# Antibody Fv replacements against an SprT-like protein

The target is an SprT-like domain-containing protein from a Candidatus Aminicenantes bacterium, possibly one domain of it.

Target sequence: MTEFYYKEITDDEVDAPKLARAKYVLAYCQKVLSLSMIIIKWCVEIDKATYDSCGKSPFGEVVKTLKGMNVWREEFDGMTKLVSQRNVIWIRADIPVDMITETVAHECKHVSDFARYGIFNKQEEERRADNFGRKVMREIWE

Starting Fv: VH: EVQLQQSGPELVKPGASVKMSCKASGYTDKITFMHWVKQKPGQGLEWIGYIIPKNGDTKYNEKFKGKATLTSDKSSSTAYMELSSLTSEDSAVYYCARGNSSEYWGQGTLVTVSA VL: DIVMTQSPATLSVTPGDRVSLSCRASQSVSKFLHWYRQKSHESPRLLIKYIYYLGSGIPSRFSGSGSGSDFTLSINSVEPEDVGVYYCQNSLGSPRTFGSGTKLEIK

Co-folded model of the target and the binder:
Amino acid sequence: MTEFYYKEITDDEVDAPKLARAKYVLAYCQKVLSLSMIIIKWCVEIDKATYDSCGKSPFGEVVKTLKGMNVWREEFDGMTKLVSQRNVIWIRADIPVDMITETVAHECKHVSDFARYGIFNKQEEERRADNFGRKVMREIWE
Amino acid sequence: EVQLQQSGPELVKPGASVKMSCKASGYTDKITFMHWVKQKPGQGLEWIGYIIPKNGDTKYNEKFKGKATLTSDKSSSTAYMELSSLTSEDSAVYYCARGNSSEYWGQGTLVTVSA
Amino acid sequence: DIVMTQSPATLSVTPGDRVSLSCRASQSVSKFLHWYRQKSHESPRLLIKYIYYLGSGIPSRFSGSGSGSDFTLSINSVEPEDVGVYYCQNSLGSPRTFGSGTKLEIK
Repeated sequence: MTEFYYKEITDDEVDAPKLARAKYVLAYCQKVLSLSMIIIKWCVEIDKATYDSCGKSPFGEVVKTLKGMNVWREEFDGMTKLVSQRNVIWIRADIPVDMITETVAHECKHVSDFARYGIFNKQEEERRADNFGRKVMREIWE
Repeated sequence: EVQLQQSGPELVKPGASVKMSCKASGYTDKITFMHWVKQKPGQGLEWIGYIIPKNGDTKYNEKFKGKATLTSDKSSSTAYMELSSLTSEDSAVYYCARGNSSEYWGQGTLVTVSA
Repeated sequence: DIVMTQSPATLSVTPGDRVSLSCRASQSVSKFLHWYRQKSHESPRLLIKYIYYLGSGIPSRFSGSGSGSDFTLSINSVEPEDVGVYYCQNSLGSPRTFGSGTKLEIK
């Protein structure tokens, strides 16, 4: 099984139009899904050697994921996240601005479904999140 | 519209190096990729690596580490790939492609390694 | 590395046929799956990004479906200009591997 590694980057390392789009879509999804505060964190791919050498840093979080988008199903295998990981979504900074709407909506649906149903079925969770993301793409872009 | 213009064909001897270019037009995000892809005659596509031109960060397919070196000049919107220690196995068309989902492709640079 | 397996290797069809091209990943690639077509003597061209979304200027006869590790490119009425080799690609992480391709031919 091939694994992929990421590190957190700060908001000022993300293009302003992308940040603005993400914040707008987040607010929309929070309203539609009746979600409480959600924190967006941004990440970029790193190699395994960099991951192995970083450890936990005060400048950012280094994460490992098999999915590469949101790690919340595996989010608490480490000890010390200071925010509820249920209310954090991780977005790859390489997602282009025209795909940010679908991406943020997809992850917000995971947060919503987890809050209502807990963990239930990986394939069905992804199907529901995909459908919601595509729905929001149609609603906001149209 | 984004266009990628690659440098012309190269005929080179085994053991030499070659450096090719890919010049982009148009505005890009801080985090956008210039990918490089190899295609041997009559064969499929093989991903070499990417560079993020705005900050110089690279990632390589392990198969091409030591073979390919990716650089960029952000003032001229040009990315470069250098192939070293050329052998006949390096004879191929090399494409640059831009974007996370490779939305834009250059016309390709033919490299022929001839003894 | 994630291996992308495409089938069939070659597909011979009549104009107007509905066709489906298969792509399987050796592990989940989430939504990071893209389709390209390469016509003879040309550069590849993006057809579909992120499983579902048409690339710029791509006709609506093309569509994509699937999830996780099993993906399909569909052409609902093949036209003569659709001849070429079709590649899927994962972009979940590095290396961003391509499938071996499906060659589409017109009878």

The binder's residues are marked HC (heavy chain) or LC (light chain) and numbered sequentially along each chain, without an antibody numbering scheme. Unmarked residues belong to the target. All structures and binding changes here are computed, not measured.

The site includes the target's N-terminus, strand residues Y6, E45 and R92, and the loop from A93 to P96. On one side lie D12, D15 and K18, which meet CDR-H1. On the other, helices present M99, E102, D130, R134 and M137 to the LC. Each candidate is made from the parent, the best design up to that point, and compared with it.

## CDR-L2 and CDR-L3

Candidate 1 combines Y to A at LC position 50 with Y to F at LC position 53. The pair would seem to leave predicted affinity far lower. In the parent, LC Y50 rests on the target's P96 and M99, and LC Y53 on M99, E102 and M137. The candidate has no reliable pose. Alanine removes a ring and phenylalanine a hydroxyl, but their effects cannot be separated here.

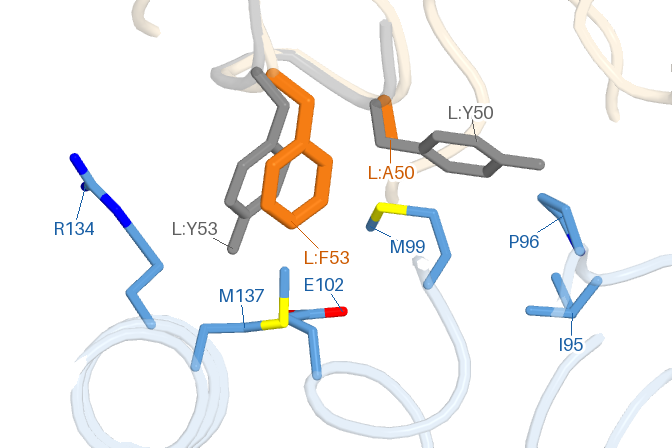
LC Y to A at 50 and Y to F at 53, overlaid on the parent's pose near P96, M99 and M137, with old side chains gray, new ones orange and target residues blue. These views use one predicted model apiece and draw its polar contacts as dashes; the text goes by what most predictions agree on, which may be fewer bonds.

Candidate 2, L to W at LC position 92, is predicted to weaken binding sharply. The leucine lies against the target's F4 and K67, while its backbone hydrogen-bonds to Y6 and R92. The tryptophan version cannot be placed with confidence. Its bulk may keep CDR-L3 from coming close enough to make those bonds.

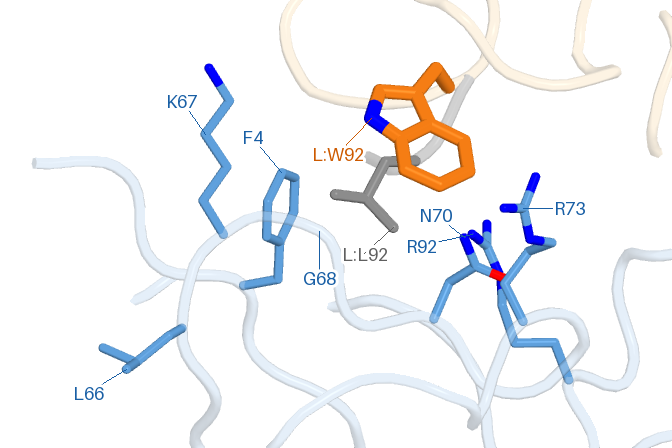
L to W at LC position 92, with the target's F4, K67 and R92.

Candidate 3 carries G to F at LC position 93 and, compared with the parent, shows a large loss of computed affinity. The glycine only grazes the target's F4, E45 and R92, and no dependable pose emerges with phenylalanine. Both neighbors in the loop make backbone hydrogen bonds to the target, so a ring here could crowd the interface or disturb a shape that relies on glycine. The starting design remains the parent.

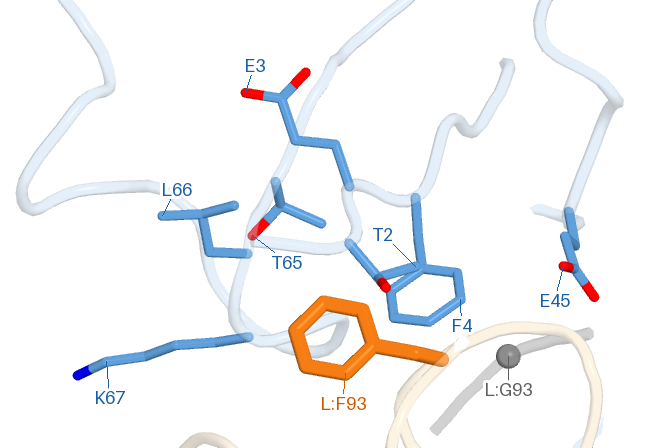
G to F at LC position 93, overlaid on the parent's pose near the target's F4 and E45.

## LC position 52 and HC position 29

Candidate 4, bearing Y to R at LC position 52, is expected to stick to the target better than the parent. The tyrosine hydrogen-bonds to the target's D130 and leans on R134. Arginine gives up that bond but still lies along R134 and forms a salt bridge with E102, which may outweigh having two positive charges close together. Elsewhere, hydrogen bonds appear from the HC I31 backbone to D15 and from LC Y53 to E102, while LC R96 loses its salt bridge with D94. This candidate becomes the parent.

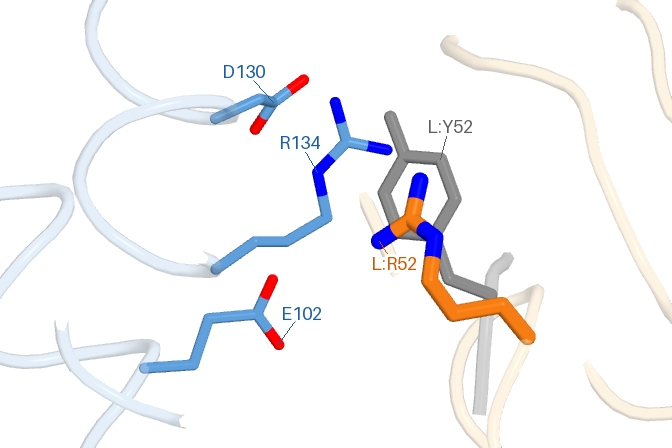
Y to R at LC position 52, with the target's E102, D130 and R134.

Candidate 5 pairs D to E at HC position 29 with R back to Y at LC position 52. Together they appear to leave predicted affinity higher. HC D29 presses against the target's D15, acid against acid, whereas the glutamate makes only slight contact. LC Y52 regains its bond to D130 and packs against both D130 and R134. The links to E102 from LC positions 52 and 53 are gone.

This candidate becomes the parent. It differs from the start only by HC E29, which isolates that replacement's benefit over the starting design. A plausible reason is that the longer side chain carries its charge away from D15.

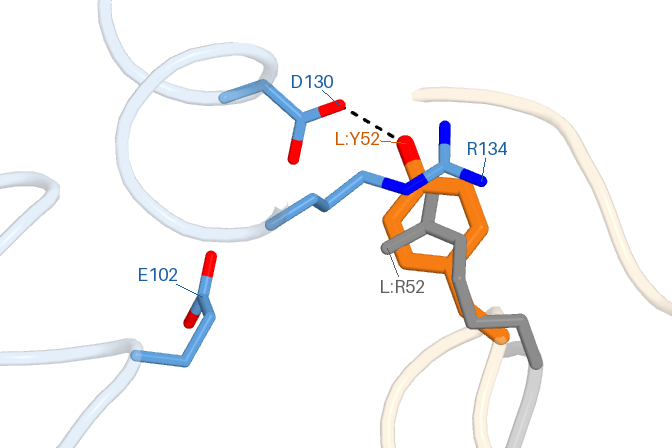
R to Y at LC position 52, with the target's E102, D130 and R134.

Candidate 6, Y to S at LC position 52, greatly weakens modelled binding. It yields no trustworthy pose to compare with the tyrosine's contacts at D130 and R134. Tyrosine and arginine can both lie along R134 and reach an acidic partner. Serine keeps a hydroxyl but is probably too short to do either.

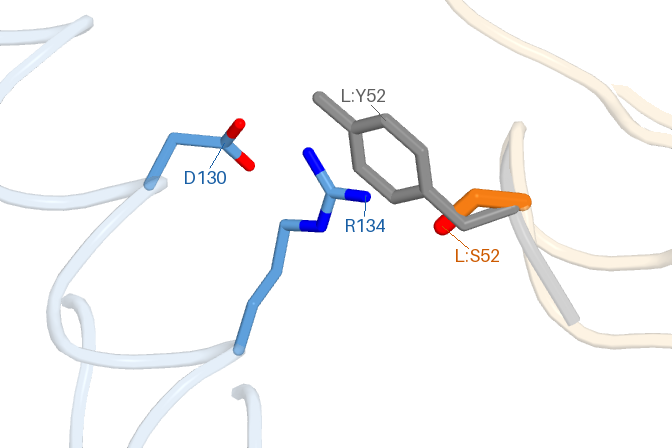
Y to S at LC position 52, overlaid on the parent's pose beside the target's D130 and R134.

## The LC faces toward R92 and M99

Candidate 7 has S to D at LC position 91 and shows a loss of predicted affinity relative to the parent. Both residues hydrogen-bond to the target's R92 through their backbone, and the new carboxylate gains no salt bridge. Farther away, HC I31 loses its bond to D15, HC E29 comes close to that same acid, and LC Y52 no longer packs against D130. The larger side chain may shift how the whole Fv sits.

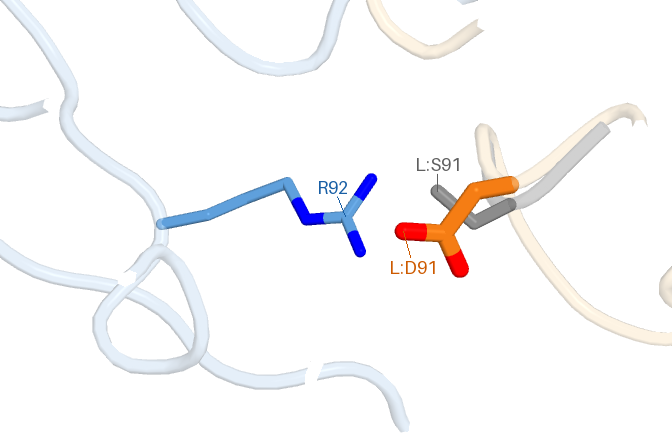
S to D at LC position 91, with the target's R92.

Candidate 8, with Y to D at LC position 53, is predicted to hold the target far less well than the parent. The ring's packing against M99 and M137 disappears, and the aspartate sits near the target's negatively charged E102. LC K31 also loses its hydrogen bond to T103. Trading hydrophobic contact for charge repulsion likely contributes to the drop.

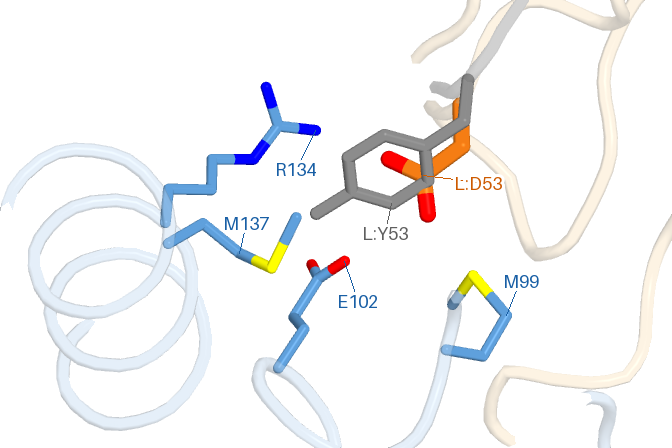
Y to D at LC position 53, with the target's M99, E102, R134 and M137.

## CDR-H1 and CDR-L1

Candidate 9 combines I to V at HC position 31 with F to Y at LC position 32. These would seem to leave computed affinity much lower. In the parent, HC I31 packs against the target's A93 and D94 and bonds to D15 through its backbone, while LC F32 lies against R92 and I95. The candidate's pose is uncertain. Valine could leave a gap, or the added hydroxyl could lack room, and either or both may be responsible.

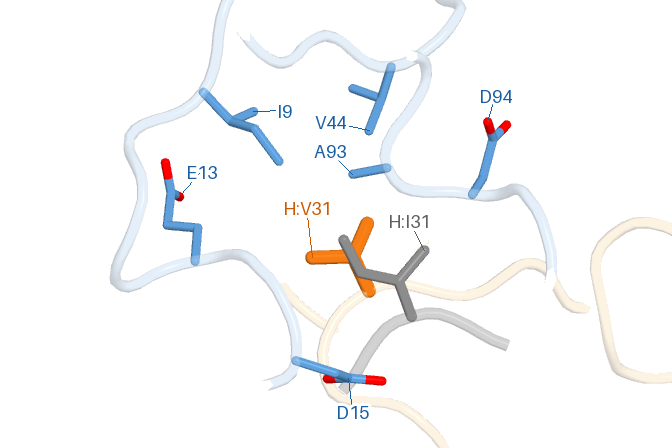
I to V at HC position 31, with the target's D15, A93 and D94.

Candidate 10 makes two HC replacements, E to M at position 29 and I to L at position 31, which are predicted to weaken binding severely. Again no convincing pose results. Methionine removes the charge from a position that hardly contacts D15, and leucine moves the branch point of the side chain facing A93 and D94. Both candidates that alter HC I31 fare poorly, which hints that its shape matters, though each has a second replacement.

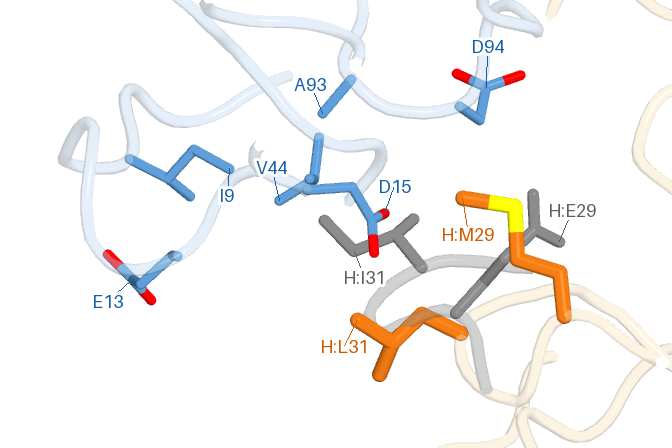
HC E to M at 29 and I to L at 31, overlaid on the parent's pose near the target's D15, A93 and D94.

## LC positions 50, 53 and 91

Candidate 11 carries Y to F at LC position 53 alone and shows a steep loss of expected affinity against the parent. Phenylalanine keeps the packing against the target's M99 and M137 and also touches E102, while HC E29 moves close to D15. The parent's hydroxyl makes no hydrogen bond to the target, so the contacts do not explain so large a drop. The result does mean that candidate 1's loss cannot simply be assigned to its alanine.

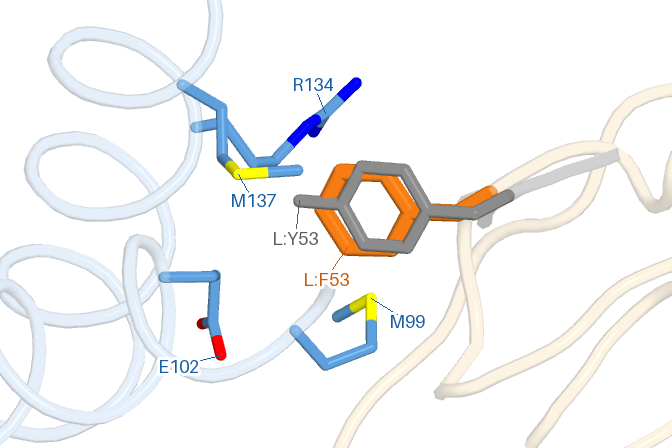
Y to F at LC position 53, with the target's M99, E102, R134 and M137.

Candidate 12, bearing Y to E at LC position 50 and Y to S at LC position 53, is modelled as sticking far worse than the parent. Its placement on the target is unresolved. The two rings cover P96, M99 and M137, and a charged and a small polar side chain are probably poor partners for that nonpolar patch.

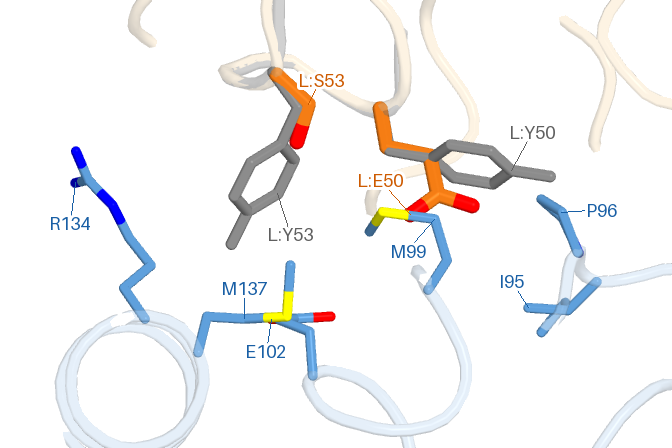
LC Y to E at 50 and Y to S at 53, overlaid on the parent's pose near the target's P96, M99 and M137.

Candidate 13, S to N at LC position 91, appears to leave predicted affinity far lower. The backbone bond to the target's R92 survives, but the one from HC I31 to D15 is lost, as with aspartate. Since asparagine is neutral, size is a likelier shared problem than charge. The contacts do not show why this loss is the larger one.

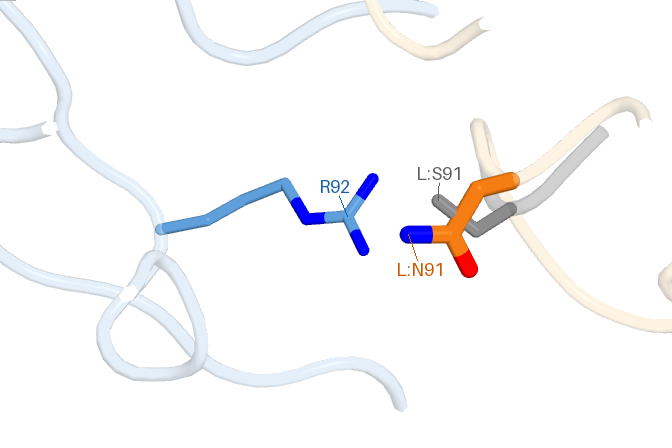
S to N at LC position 91, with the target's R92.

Candidate 14 pairs Y to V at LC position 50 with Y to M at LC position 53, and computed binding weakens greatly. No reliable pose replaces the parent's packing against the target's P96, M99 and M137. Both new side chains are hydrophobic, which suggests that hydrophobicity alone is not enough here.

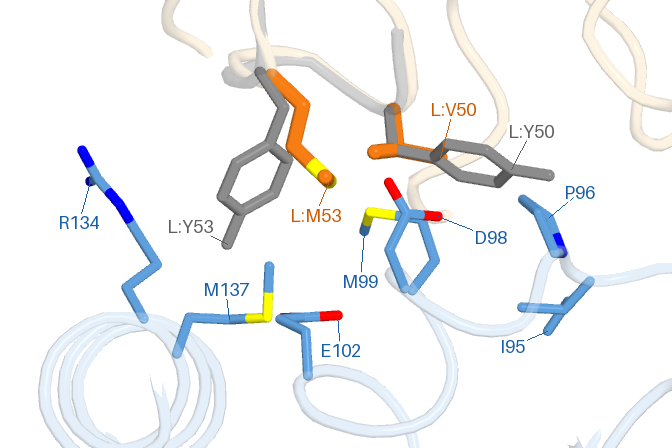
LC Y to V at 50 and Y to M at 53, overlaid on the parent's pose near the target's P96, M99 and M137.

## The interface as a whole

The best design is candidate 5, whose only net replacement is D to E at HC position 29. It has a confidently modelled interface and is predicted to bind far better than the start.

Final Fv: VH: EVQLQQSGPELVKPGASVKMSCKASGYTEKITFMHWVKQKPGQGLEWIGYIIPKNGDTKYNEKFKGKATLTSDKSSSTAYMELSSLTSEDSAVYYCARGNSSEYWGQGTLVTVSA VL: DIVMTQSPATLSVTPGDRVSLSCRASQSVSKFLHWYRQKSHESPRLLIKYIYYLGSGIPSRFSGSGSGSDFTLSINSVEPEDVGVYYCQNSLGSPRTFGSGTKLEIK

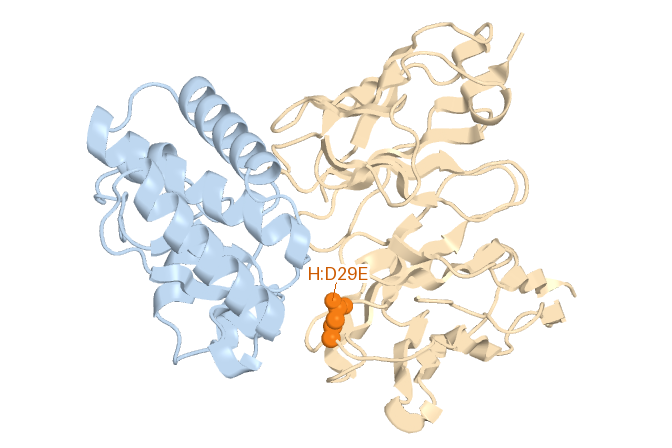
The final complex, with the target pale blue, the binder pale orange and the side chain that differs from the start, HC E29, as orange spheres.

The predictions favor tyrosines at LC positions 50 and 53 over the target's P96, M99 and M137, although position 50 is never varied alone. LC position 52 suits a long side chain with a polar end, tyrosine or arginine, lying along R134. CDR-L3 does best with S91, L92 and G93, in a stretch that makes backbone hydrogen bonds to the target's Y6, E45 and R92.

Around the target's A93 to I95, the predictions support keeping HC I31 and LC F32, on evidence from paired replacements only. The final model also matches the target's acids with LC K31 at E102, LC K49 at D98 and LC R96 at E45, none of them tested by replacement. At HC position 29, glutamate is favored over aspartate. The predictions argue against crowding an acid against D15 or E102, enlarging LC positions 91 to 93, shortening LC position 52, and removing even the hydroxyl from LC Y53.